# Sequence changes in a minibinder against an archaeal OB domain protein

The target was an OB domain-containing protein from Candidatus Aenigmatarchaeota archaeon, possibly one domain of a longer chain. Its binding site spanned an N-terminal loop, arginine-bearing strands and a C-terminal helix.

Target sequence: MAGFKTEPSVWRRVSEINPNLDTRVRILGKIIDPQEGFFVMDDGSGNITVSYSDESPKPEELKQGLLVRVIGFVIPSEPIELQAEIIHDMSKLNTKYLDILRS

Starting binder, 82 residues: GITVTFNIDDVLITQDGDTVTITGKDENDKEVTIIVKEDKVEVTDSNGKISTLKIKNKEAVLKKILRAFRKSNKLLATIVIN

Predicted complex (target, then binder):
């Protein structure tokens, strides 16, 4: 299949990602370890490494503590990783609305 | 009511004060915007047409919109705003 954009992403908590079933996921969490070309994020259920490219739509600055929504492809490595397709800055949204998105 | 359909992967949700803005793209990759205020919702469709709906409960409207995003397993999510 020429591109995973034709398949819908699914919302997951990091701990719920099944590398045998999930191809594209949406996750919401905080950057805890920003690096060049990747970061580790934490959504309260677990940590996951997220790689990205200059071509991925993303916030100008990917800093520790930033709340992000990531749409990404599951890489079935050990541990599993994500290849980000899109990274959205969610840090300005009131926490009561964020709780709805997490639940 | 207003019916809005967007690509679930392209949705950006931002907030400025009490105003929540939801921006996405329709099936033709054209921008659609929902602006939720205390007393109204403004929807700008892909042709730039603005539709306005008066609301009494901003929180209920936002919860409905956000739950639709959370639950959608379809590439295009449809939300009905009343």
């Amino acid at each position: 299949m020429a591109g995973f954009k034709t398949e819908p992403s699914v919302w997951r908590r990091v701990s719920e990602i099944n590398p045998n079933l999930d191809t594209r996921v949406r996750i919401l969490g905080k950057i805890i370890d920003p690096q060049e070309g990747f970061f580790v994020m934490d959504d309260g259920s677990g940590n996951i490494t997220v790689s990205y490219s200059d071509e991925s739509p993303k916030p100008e600055e990917l800093k520790q503590g930033l709340l992000v929504r990531v749409i990404g492809f599951v890489i079935p490595s050990e541990p599993i990783e994500l290849q980000a397709e899109i990274i959205h800055d969610m840090s300005k949204l009131n926490t009561k609305y964020l709780d709805i998105l997490r639940s | 009511g207003i019916t809005v359909t967007f690509n679930i992967d392209d949705v950006l949700i931002t907030q400025d004060g009490d105003t929540v803005t939801i921006t996405g793209k329709d099936e033709n990759d054209k921008e659609v915007t929902i602006i939720v205020k205390e007393d109204k919702v403004e929807v700008t469709d892909s042709n730039g047409k603005i539709s306005t709906l008066k609301i009494k409960n901003k929180e209920a409207v936002l919860k409905k919109i956000l739950r639709a995003f959370r639950k959608s397993n379809k590439l295009l999510a449809t939300i009905v705003i009343n």

All structures and outcomes were computed predictions, with no affinity measurements behind them. Each mutant was made from and compared with the best design so far, called the reference.

(1) Val11Ala gave a predicted gain in affinity. Both residues at this binder loop position hydrogen-bonded through their backbone to target Arg69 and His88. Nearby, binder Asp9 added a salt bridge to target Arg26 and a backbone hydrogen bond to target Arg69, so the smaller side chain may have let the loop settle. The change was kept.

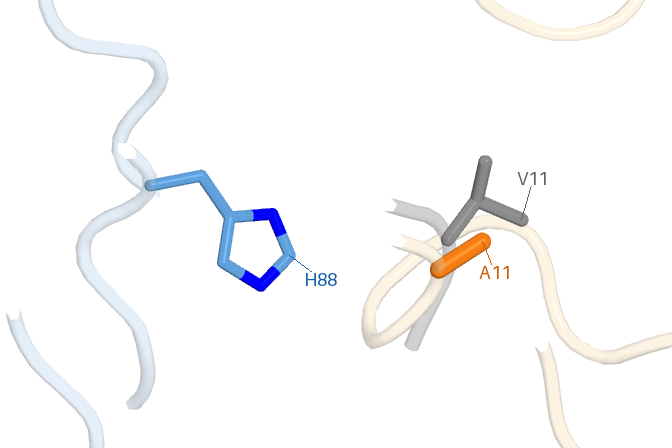
Val11Ala beside target His88, with the old side chain gray, the new one orange and the target residue blue. Each close-up shows one of several predicted models, with close polar atoms joined by dashes; some don't hold up in repeat predictions, and the text doesn't count them.

(2) Gln15Asp/Arg70Asp lowered predicted affinity, and neither change was kept. Binder Asp15 preserved the glutamine's contacts with target Leu93 and Asn94. In the binder helix, Arg70 had reached target Trp11, Arg26, Leu101 and Ser103, whereas aspartate only hydrogen-bonded to Ser103. Binder Glu59 also lost its polar contacts. Shortening residue 70 was a plausible cause, but was not tested alone.

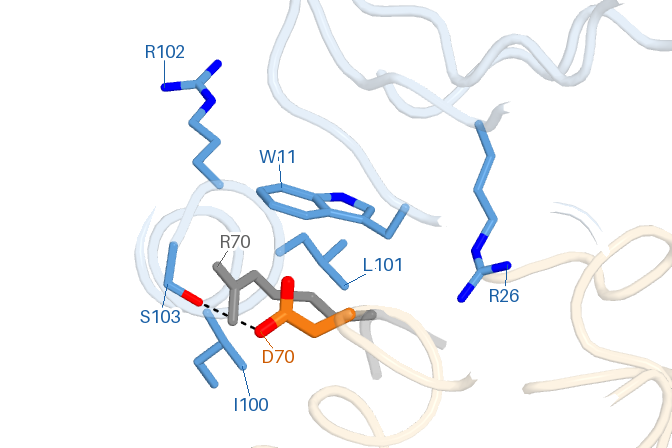
Arg70Asp with target Trp11, Arg26 and Ile100 through Ser103.

(3) Phe69Ile raised predicted affinity and entered the reference. This binder helix residue exchanged contact with target Arg69 for contact with target Leu101, which binder Ile13 now also touched. A better-fitting aliphatic cluster may have outweighed the contacts lost, including that of binder Leu75 with target Thr6.

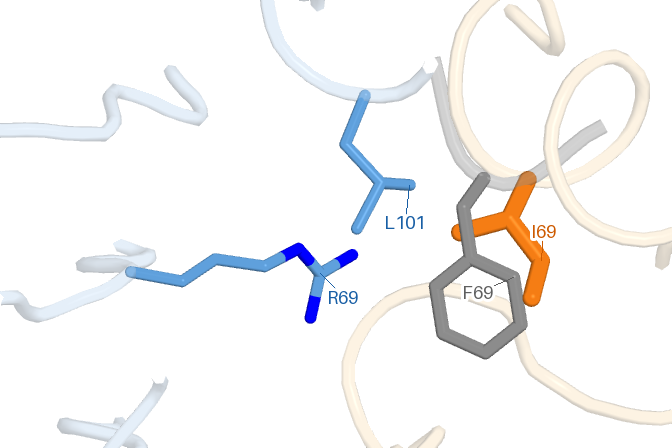
Phe69Ile with target Arg69 and Leu101.

(4) Leu62Trp caused a large predicted loss and was discarded. This binder helix position still lay against target Tyr97, but binder Gln15 and Val20 lost contact with that ring, and binder Ile13 with target Leu101. The bulky indole probably crowded its neighbours away from the target helix.

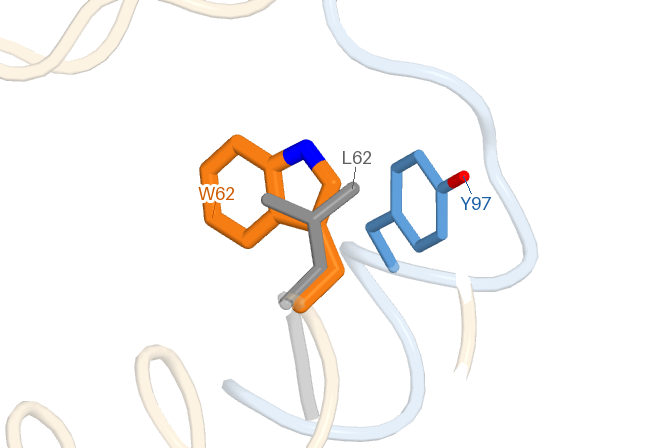
Leu62Trp beside target Tyr97.

(5) With Lys71Ser, predicted affinity was higher, and the mutant became the reference. Lysine and serine at this binder helix position both only grazed target Arg26, so the contacts did not explain the result. Removing a positive charge near an arginine may have eased repulsion.

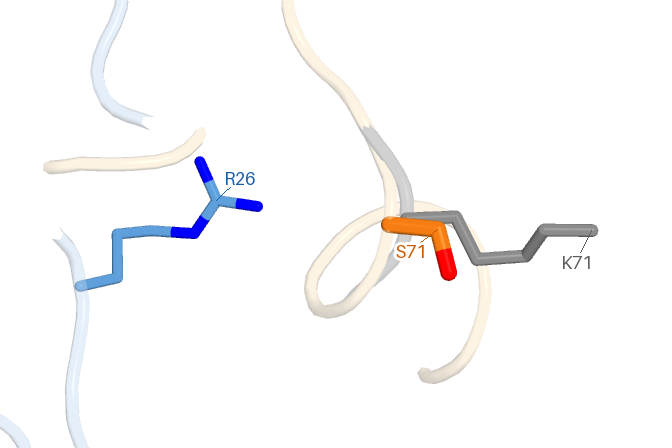
Lys71Ser near target Arg26.

(6) Val20Arg/Glu59Arg had far lower predicted affinity and was dropped. In the reference, Val20 in a binder strand and Glu59 in the binder helix both touched target Tyr97, and the glutamate formed a salt bridge with target Lys96. The mutant could not be placed reliably on the target. Crowding at the tyrosine and repulsion from the lysine were both possible, but the two changes could not be separated.

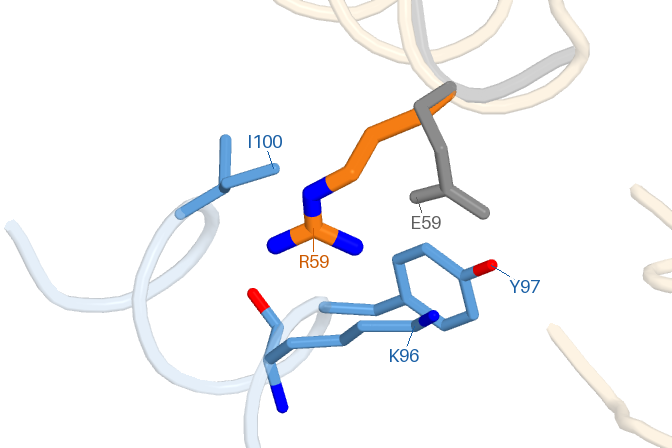
Glu59Arg with target Lys96, Tyr97 and Ile100, the mutant superimposed on the reference pose.

(7) Asp9Phe produced a large predicted loss and was not retained. In the binder loop, aspartate had hydrogen-bonded to target Ser9, formed a salt bridge with target Arg24 and touched target Ile71. Phenylalanine met only target Pro8, and binder Ile8 and Ala11 lost backbone hydrogen bonds. Binder Asp10 took over the salt bridge, apparently without making up for the disrupted polar network.

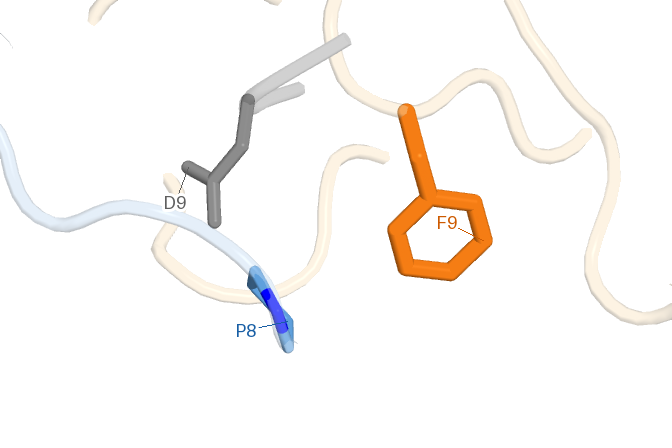
Asp9Phe with target Pro8, the old binder superimposed on the new pose.

(8) Asp29Ile/Leu75Phe brought a predicted gain, and both changes were carried forward. Asp29, in a binder strand, had brushed the target's N-terminus, while isoleucine made no stable contact. In a binder loop, Phe75 lay along target Thr6, Glu7 and Pro8, as leucine had. The ring may have covered this stretch better, but neither change could be credited alone.

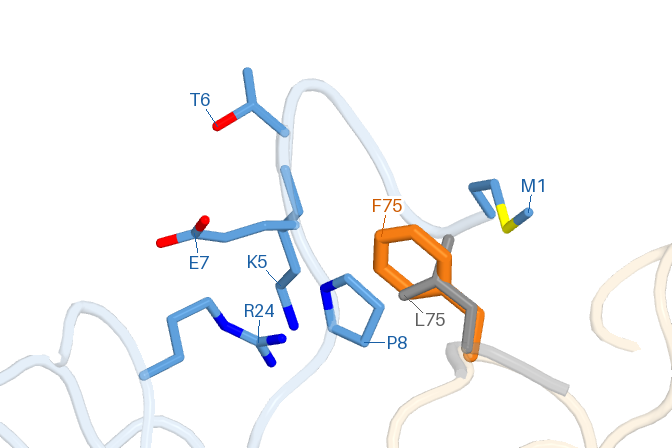
Leu75Phe with target Met1, Lys5 through Pro8, and Arg24.

(9) Ile8Asp/Ser72Gln, both in binder loops, sharply lowered predicted affinity and was set aside. Binder Asp8 formed a salt bridge with target Arg26, but gave up the isoleucine's packing there and its backbone hydrogen bond to target Arg69. Residue 72 of the binder kept its backbone bond to target Arg26, while binder Ile69 lost its contacts. The added charge pairing apparently did not compensate, though either change could have been responsible.

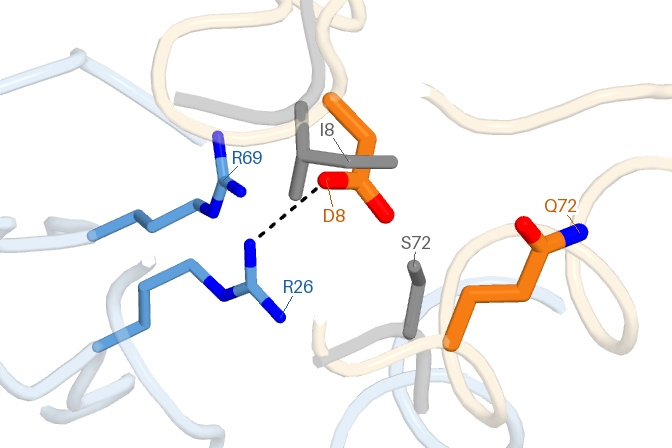
Ile8Asp/Ser72Gln with target Arg26 and Arg69.

(10) For Glu59Thr, predicted affinity was lower, so the reference stood. Glutamate had reached from the binder helix to form a salt bridge with target Lys96 and a hydrogen bond with target Tyr97. Threonine, shorter and uncharged, scarcely reached either, which probably accounted for the result.

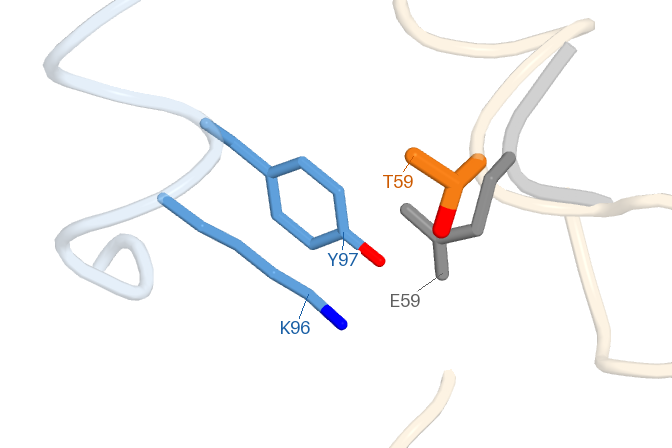
Glu59Thr with target Lys96 and Tyr97.

(11) Phe75Gln led to a large predicted loss and was rejected. Where the binder's ring had rested along target Thr6, Glu7 and Pro8, glutamine made only glancing contact. This suggested that the target loop, despite its polar side chains, favored a hydrophobic partner.

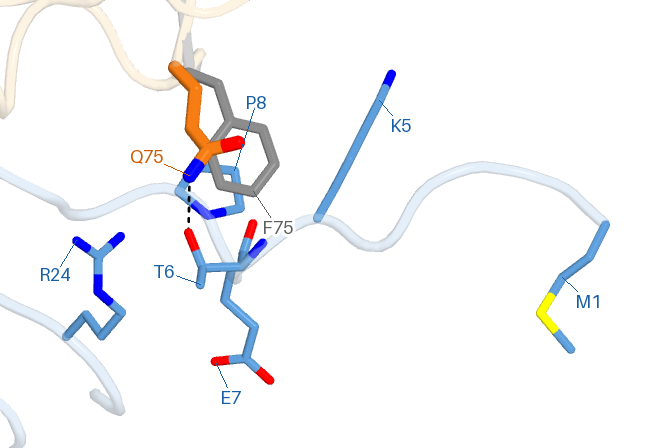
Phe75Gln with target Met1, Lys5 through Pro8, and Arg24.

(12) Gln15Leu left predicted affinity much lower and was not kept. From its binder strand, glutamine had contacted target Leu93 and Tyr97 and hydrogen-bonded to the backbone of target Asn94. Leucine, whose side chain cannot hydrogen-bond, only skimmed them. A polar tip probably anchored this position, consistent with aspartate preserving that bond in mutant 2.

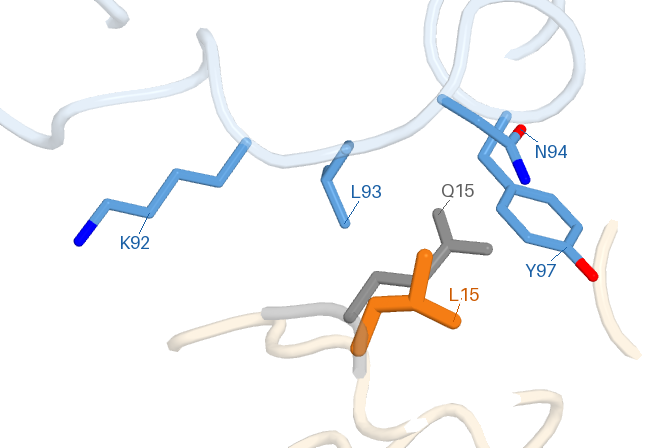
Gln15Leu with target Lys92, Leu93, Asn94 and Tyr97.

(13) Ile8Val left predicted affinity essentially unchanged, and the reference kept isoleucine. Valine maintained the binder loop's packing against target Arg26 and its backbone hydrogen bond to target Arg69. The extra carbon of isoleucine therefore seemed dispensable.

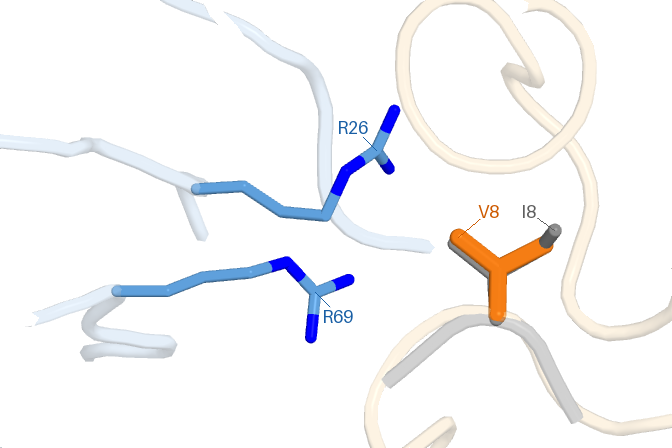
Ile8Val with target Arg26 and Arg69.

(14) Ser72Tyr resulted in a predicted loss and was discarded. The backbone hydrogen bond from this binder loop to target Arg26 persisted, and binder Asn73 gained contact with target Val10. The contacts offered no explanation, although the loop may have accommodated a large ring poorly.

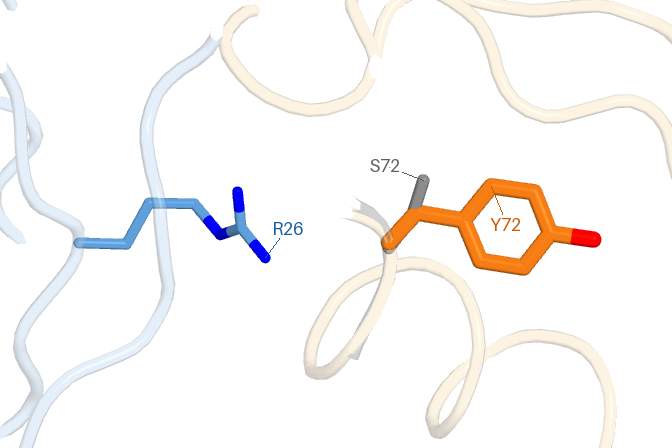
Ser72Tyr beside target Arg26.

(15) Glu59His/Ile69Thr, both in the binder helix, had lower predicted affinity and was dropped. Histidine still touched target Tyr97 but lacked the hydrogen bond to it and the salt bridge to target Lys96. Threonine shared the reference isoleucine's backbone bond to target Arg26, but both it and binder Ile13 were out of contact with target Leu101. Either set of losses could have contributed.

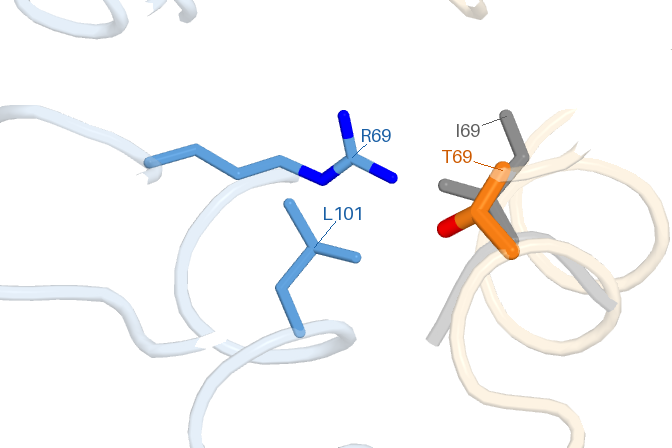
Ile69Thr with target Arg69 and Leu101.

(16) Leu62Glu incurred a large predicted loss, leaving the reference in place. Glutamate kept the leucine's contact with target Tyr97 and added a hydrogen bond to it. However, binder Glu59 lost its salt bridge and hydrogen bond, and binder Gln15 lost contact with target Leu93. A charge at this hydrophobic helix position probably disturbed its neighbours.

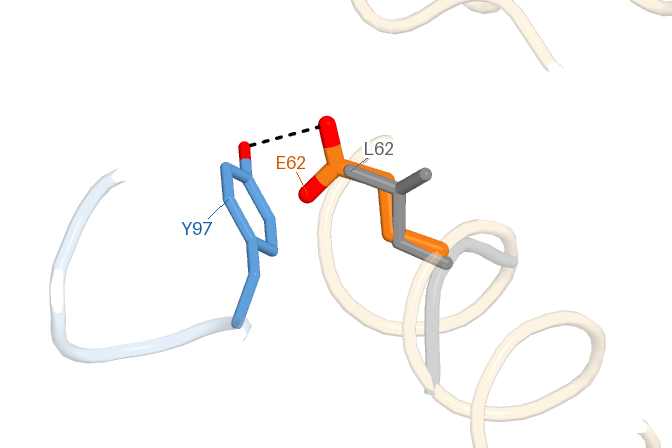
Leu62Glu beside target Tyr97.

The best design overall was mutant 8, which carried Val11Ala/Asp29Ile/Phe69Ile/Lys71Ser/Leu75Phe. Its predicted affinity was far higher than that of the starting binder, and its interface was modelled with confidence.

Final binder: GITVTFNIDDALITQDGDTVTITGKDENIKEVTIIVKEDKVEVTDSNGKISTLKIKNKEAVLKKILRAIRSSNKFLATIVIN

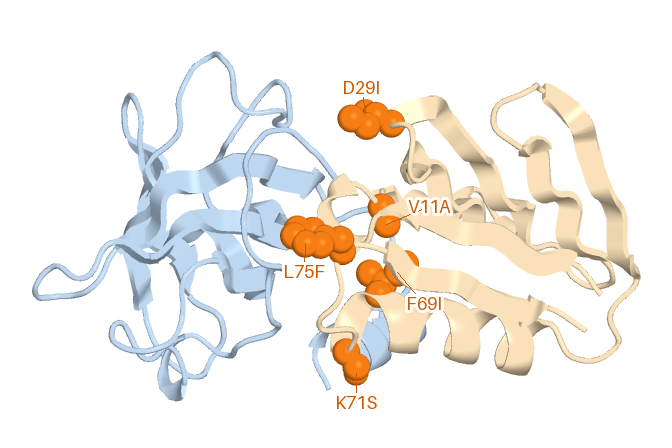
The final complex, with the target pale blue, the binder pale orange and side chains that differ from the start as orange spheres.

Against the target's strands, the predictions favored a binder loop with isoleucine or valine at 8, aspartate at 9 and alanine at 11, pairing with target Arg24 and making backbone hydrogen bonds to target Arg69 and His88. Near target Arg26, serine was preferred at binder positions 71 and 72. The target's N-terminal loop was best matched by a hydrophobic residue, such as phenylalanine, at binder position 75.

Around target Tyr97 and Leu101, the predictions favored an aliphatic surface that included binder Leu62 and Ile69, flanked by the polar contacts of binder Gln15 and Glu59. Binder Ile13, Val20, Leu66 and Arg70 also carried this interface, but were never changed alone. The predictions argued against aromatic bulk at binder positions 9, 62 and 72, an acid at 62, a polar replacement at 75, and losing the hydrogen bonds at 15 or 59. A new salt bridge or hydrogen bond brought no predicted gain when established contacts were lost with it.